Student: The target is a bacterial DUF4286 domain-containing protein.

Target sequence: MILFNTTFNLDTAVEAAWLQWARDVYFTLALDSGYVHKHHLMKLRYEDENNGSTYSLQLFFEKDTHLEKFLVEYEFKAMEELSMRFGANAVYFQTMLDVVI

Starting minibinder: MILHLVVPVPSDGSDLEADVVVRDEEGNILADSSVVAKDKAEMKRKLRRLIRLARRVLGIDLGLEIEFAPAELVPN

A model of the two together, with the target as the first chain:
Amino acid sequence: MILFNTTFNLDTAVEAAWLQWARDVYFTLALDSGYVHKHHLMKLRYEDENNGSTYSLQLFFEKDTHLEKFLVEYEFKAMEELSMRFGANAVYFQTMLDVVI
Amino acid sequence: MILHLVVPVPSDGSDLEADVVVRDEEGNILADSSVVAKDKAEMKRKLRRLIRLARRVLGIDLGLEIEFAPAELVPN
């Protein structure tokens, strides 16, 4: 099982709008794909307010082929809307993890 | 380490796009991102914010140098 983790950093002024985007656009699109095994959204509990707000958006995939199809077919659409709506107020990086336990 | 990015600038006024890949000494991808911006100023702000985030969350000593070049001069 693979964790596709996207770490987002947000200006606090856009946090509420970003949470609506994450729920209504990103997770809706991810679940509609049928490739996602499960998902979580987690917020960094302790953070200097000058750093904004940091979230871990987690998608779990049973197979490499499911992750690859999701990236090719779905993920770019959500990230295009992210850039259009939030500009420089939201940035992200992505990491892939193998589930060990 | 210092990440040296050459950001292609489209001549037709379309958005700038930068692919950011952070690698270890063995060449393994530690993280990646794709950044889209309307102009150079927005690209700089996004990239600087991204690098600061990566340093903080991944705990890596990561610097950034940005160069802008005409898209026709940047290899694919």

Every structure and binding effect here comes from computation rather than measurement. How does the binder swap p.Asp32Thr fare?

Tutor: It is predicted to strengthen binding, and this candidate becomes the running best. Position 32, on the binder's third strand, makes a backbone-to-backbone hydrogen bond with target Gln94 either way. The contact doesn't explain the gain, but threonine's preference for strands may steady that pairing.

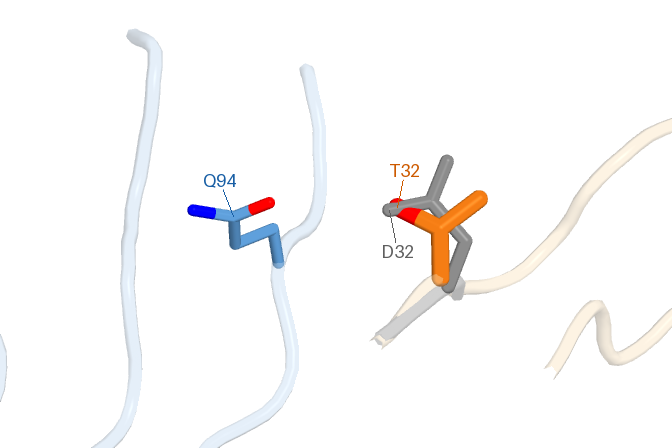
The p.Asp32Thr swap beside target Gln94, with the old side chain gray, the new one orange and target residues blue. In every panel, a dashed line is a polar contact in that particular model; the discussion ignores those that don't recur across predictions.

Student: What about p.Leu50Phe, in the binder's first helix?

Tutor: That is computed to be strongly unfavorable. Both side chains rest against target Phe93, but binder Ser33 and Ala54 now lose touch with that ring, and contact with target Thr7 passes from binder Val57 to Leu53. The extra bulk probably crowds its neighbors.

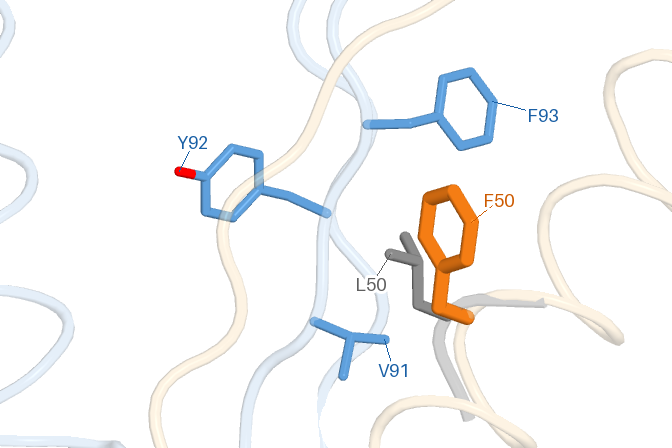
The p.Leu50Phe swap with target Val91, Tyr92 and Phe93.

Student: And p.Arg49Pro, next door?

Tutor: It is predicted to weaken binding greatly. Arginine hydrogen-bonds to target Asn9 and the backbone of target Leu10 and Ala88, forms a salt bridge with target Asp11, and leans on target Val91. Proline keeps only the Val91 contact and may distort the helix, where binder Lys46 and Leu50 also lose contacts.

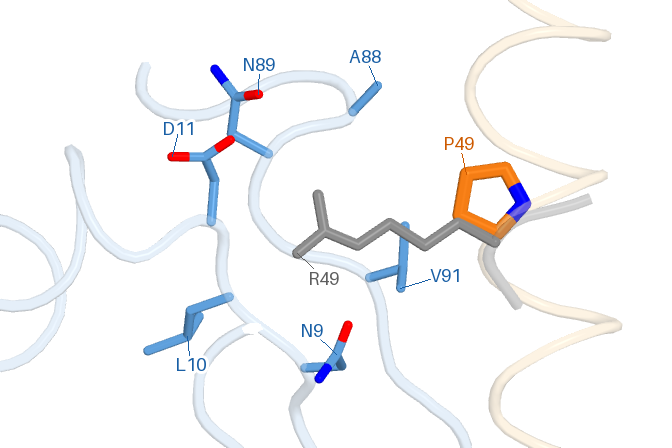
The p.Arg49Pro swap with target Asn9, Asp11, Ala88 and Val91.

Student: What does p.Thr32Asn do?

Tutor: The swap is computed to be unfavorable, so Thr32 stays. The backbone bond to target Gln94 persists. Asparagine, like aspartate, suits strands less well than threonine, which could account for the difference.

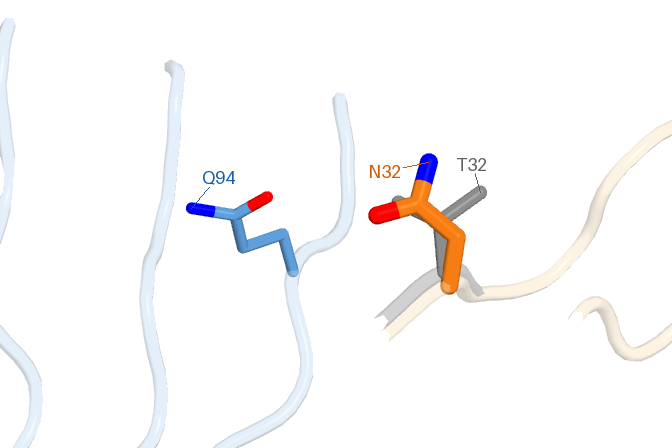
The p.Thr32Asn swap beside target Gln94.

Student: How does p.Arg49Val compare with the running best?

Tutor: Valine is predicted to weaken binding. It still meets target Val91, but its short, nonpolar side chain cannot supply arginine's hydrogen bonds or salt bridge. A new hydrogen bond from binder Arg56 to target Thr54 apparently doesn't compensate.

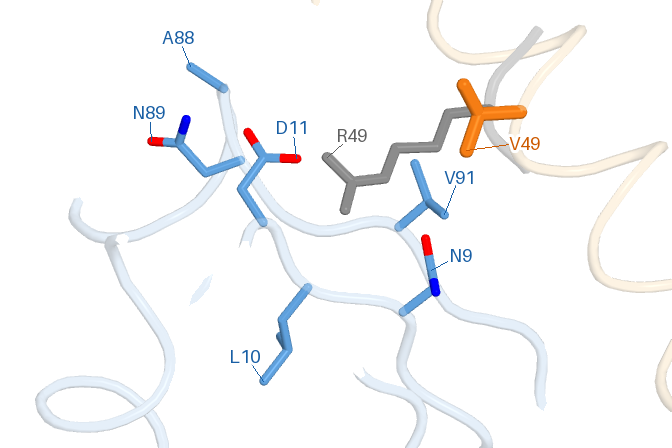
The p.Arg49Val swap with target Asn9, Asp11, Ala88 and Val91.

Student: What happens with p.Ser34Met, on the third strand?

Tutor: Predicted binding is essentially unchanged, and Ser34 is kept. Either residue hydrogen-bonds to target Tyr92 through its own backbone, so the side chain seems to matter little.

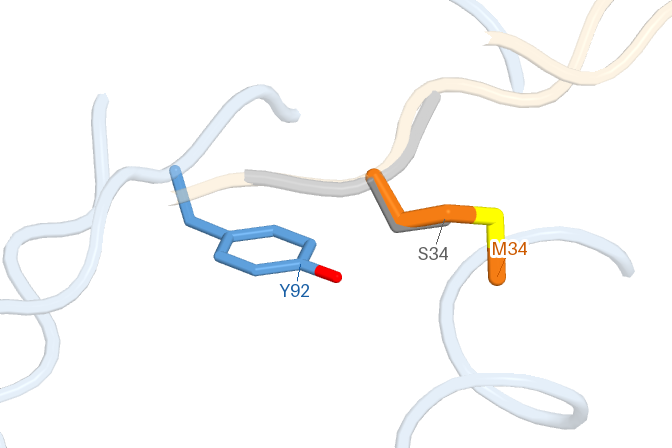
The p.Ser34Met swap beside target Tyr92.

Student: And p.Leu30Ser, earlier in that strand?

Tutor: It is computed to be neutral and isn't carried forward. Leucine and serine both merely graze target Gln94 and Thr95, so there is probably little to lose.

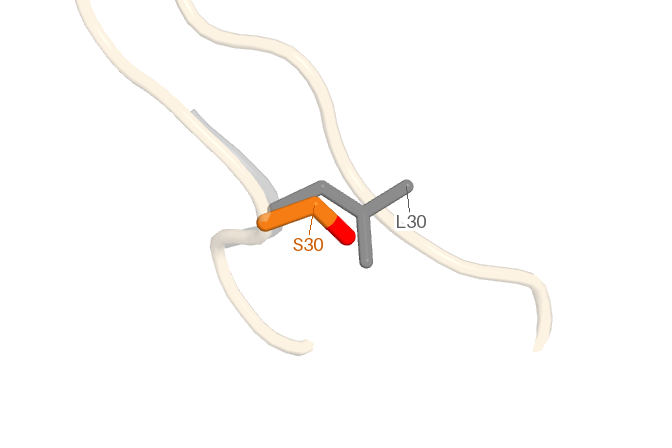
The p.Leu30Ser swap, with no target residue near enough to draw.

Student: What comes of p.Leu50Ala?

Tutor: This candidate is computed to be unfavorable. Leucine reaches target Phe93, whereas alanine only brushes target Val91 and Tyr92. Binder Lys46 and Arg49 also each lose a hydrogen bond to the target's backbone. With phenylalanine seemingly too large and alanine too small, the site appears to favor leucine's size.

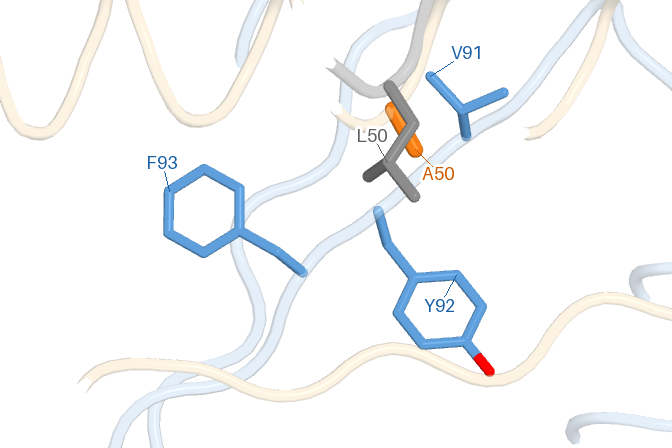
The p.Leu50Ala swap with target Val91, Tyr92 and Phe93.

Student: How about p.Ser33Tyr, on the third strand?

Tutor: It is predicted to weaken binding sharply. Serine hydrogen-bonds to the backbone of target Tyr92 and nestles against target Phe93. The tyrosine candidate cannot be placed reliably, so its contacts are unknown, though a large ring may simply not fit.

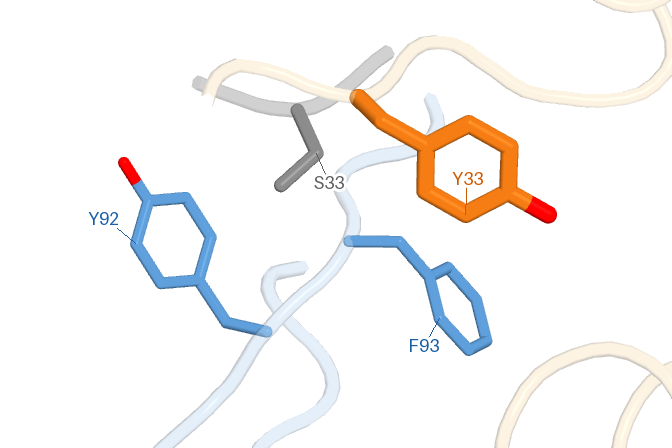
The p.Ser33Tyr swap with target Tyr92 and Phe93.

Student: What is the effect of p.Arg49Asp?

Tutor: Aspartate is computed to be unfavorable. Of arginine's contacts, only the one with target Val91 survives. The swap also puts a negative charge near target Asp11, possibly turning attraction into repulsion.

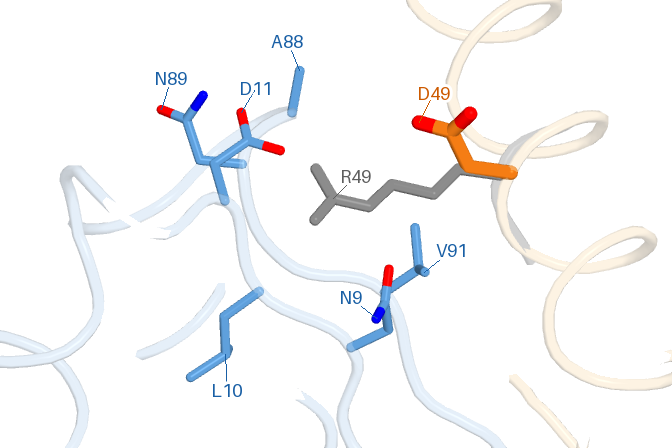
The p.Arg49Asp swap with target Asn9, Asp11, Ala88 and Val91.

Student: And p.Arg49His?

Tutor: That too is predicted to weaken binding. On the target, histidine retains hydrogen bonds to Asn9 and the Ala88 backbone, plus contact with Val91, but loses the Leu10 bond and the Asp11 salt bridge. Arginine's combination of reach and positive charge seems hard to replace.

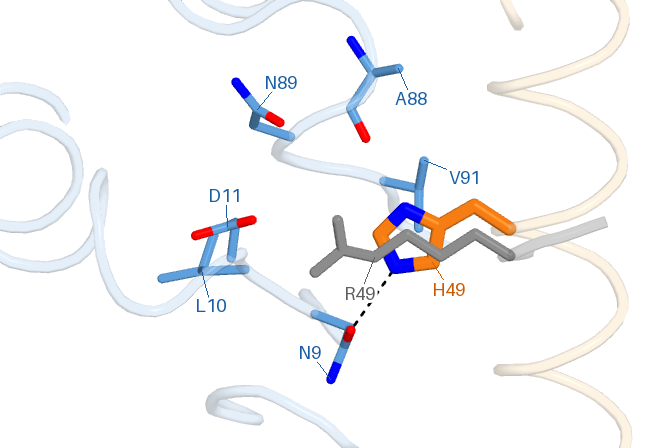
The p.Arg49His swap with target Asn9, Leu10, Asp11, Ala88 and Val91.

Student: What does p.Ala54Ile do, further along the helix?

Tutor: It is computed to be strongly favorable and joins Thr32 in the running best. Both residues touch target Phe93, but isoleucine probably covers more of the ring with its larger hydrophobic surface. Binder Val36 gains contact with target Ser83, and binder Arg49 shifts a hydrogen bond from the backbone of target Leu10 to that of Asn9. Meanwhile, binder Leu50 and Lys46 lose touch with target Phe93 and Ala88, respectively.

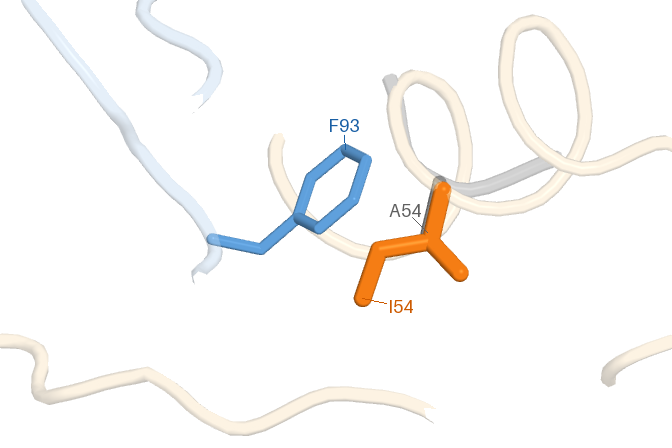
The p.Ala54Ile swap beside target Phe93.

Student: How does p.Lys46Trp fare, in the same helix?

Tutor: It is predicted to weaken binding. Lysine hydrogen-bonds to the backbone of target Gly87 and lies against target Val91. Tryptophan trades both for contact with target Ala88, perhaps because its rigid rings cannot follow lysine's path.

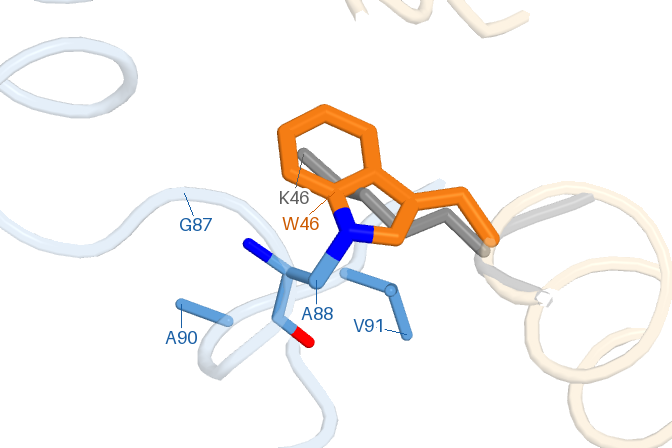
The p.Lys46Trp swap with target Gly87, Ala88 and Val91.

Student: What about p.Ser33Trp?

Tutor: That is computed to be highly unfavorable. Tryptophan still touches target Phe93 but lacks serine's bond to the backbone of target Tyr92. Binder Val36 leaves target Ser83, and the contacts of binder Lys46 and Arg49 rearrange. Together with tyrosine, this suggests a tight spot suited to a small hydrogen-bonding residue.

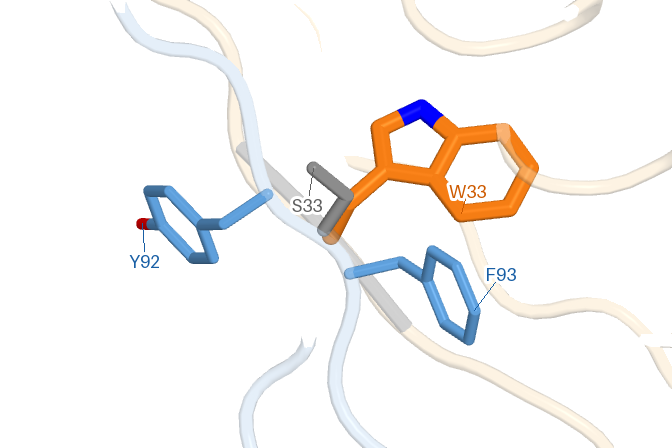
The p.Ser33Trp swap with target Tyr92 and Phe93.

Student: And p.Leu58Pro, in the first helix?

Tutor: Proline is predicted to weaken binding. Leucine sits against target Phe93 and Thr95, while proline makes no lasting contact. Its constrained backbone may also disturb the helix, and new contacts from binder Leu53 and Arg56 apparently don't cover the cost.

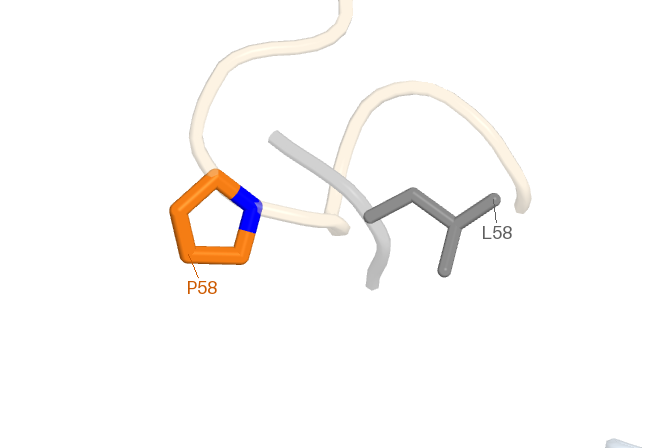
The p.Leu58Pro swap, with the old binder overlaid on the new pose and no target residue near enough to draw.

Student: What happens with p.Lys46Met?

Tutor: It is predicted to strengthen binding and enters the running best. Methionine gives up the bond to target Gly87, keeps target Val91 and adds target Ala88. That alanine also gains a contact from binder Glu42 and a hydrogen bond to its backbone from binder Arg49. A flexible, nonpolar chain plausibly suits this small hydrophobic patch, reaching both residues where tryptophan reaches one.

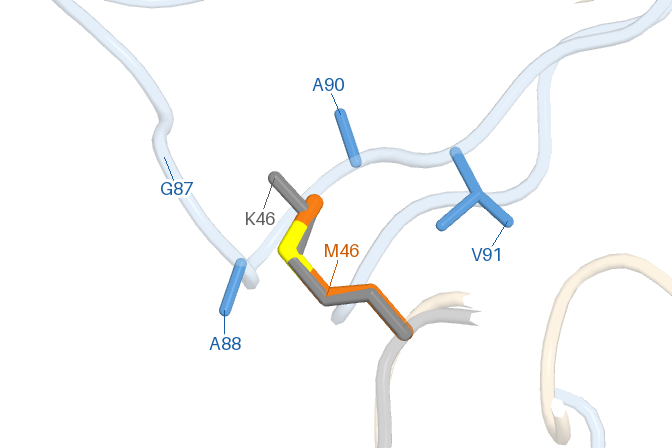
The p.Lys46Met swap with target Gly87, Ala88 and Val91.

Student: How does p.Leu30Val compare?

Tutor: It is computed to make no real difference, so Leu30 remains. Valine, like leucine, only skims target Gln94 and Thr95, which again suggests a peripheral position.

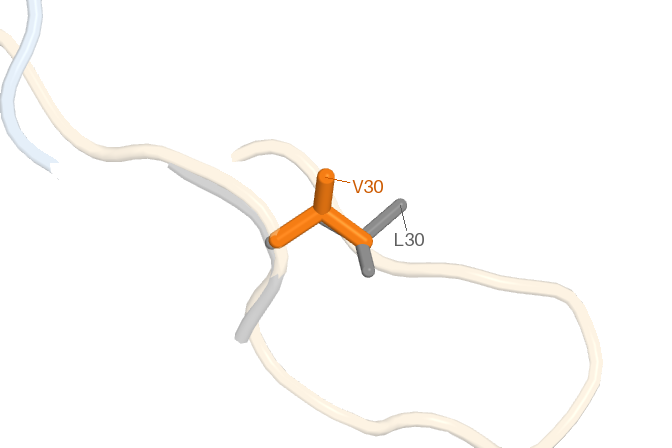
The p.Leu30Val swap, with no target residue near enough to draw.

Student: What does p.Leu58Gln do?

Tutor: Predicted binding stays about level, and Leu58 is retained. Glutamine loses target Thr95 but still lies against target Phe93. Proline's penalty therefore probably reflects the lost ring contact or backbone strain more than a need for leucine.

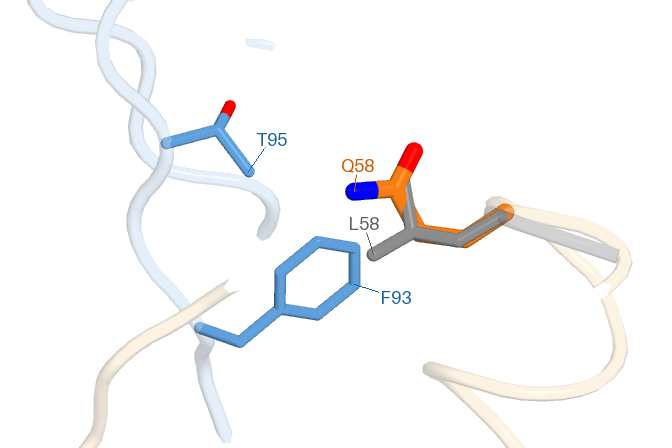
The p.Leu58Gln swap with target Phe93 and Thr95.

Student: Which candidate ranks highest overall?

Tutor: The one carrying p.Asp32Thr/p.Lys46Met/p.Ala54Ile. Together these swaps are predicted to strengthen binding greatly over the start, and the interface is modelled with confidence.

Final sequence: MILHLVVPVPSDGSDLEADVVVRDEEGNILATSSVVAKDKAEMKRMLRRLIRLIRRVLGIDLGLEIEFAPAELVPN

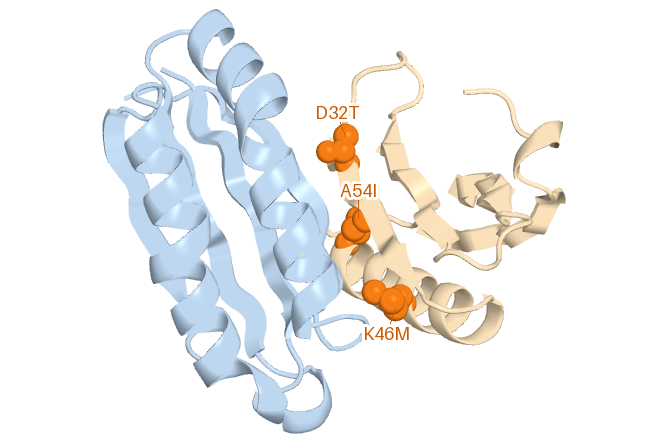
The whole final complex, with the target pale blue, the binder pale orange and side chains that differ from the start as orange spheres.

Student: So what does this target want from a binder?

Tutor: The predictions favor hydrophobic cover for target Phe93, supplied by binder Leu53, Ile54, Val57 and Leu58, with isoleucine much preferred to alanine at 54. They favor arginine at binder position 49 to engage target Asn9, Asp11 and Ala88, and flexible, nonpolar methionine at 46 against target Ala88 and Val91. Along the binder's strand, they favor strand-forming threonine at 32 opposite target Gln94, and small, polar serine at 33 for the backbone of target Tyr92. Binder Arg56 adds a modelled salt bridge to target Glu47, though no swap tests its value.

On the binder, the predictions argue against large aromatics at 33, 46 and 50, alanine at 50, aspartate or asparagine at 32, proline at 58 and replacing Arg49. Positions 30 and 34 appear tolerant of the swaps tried, as does 58 of glutamine.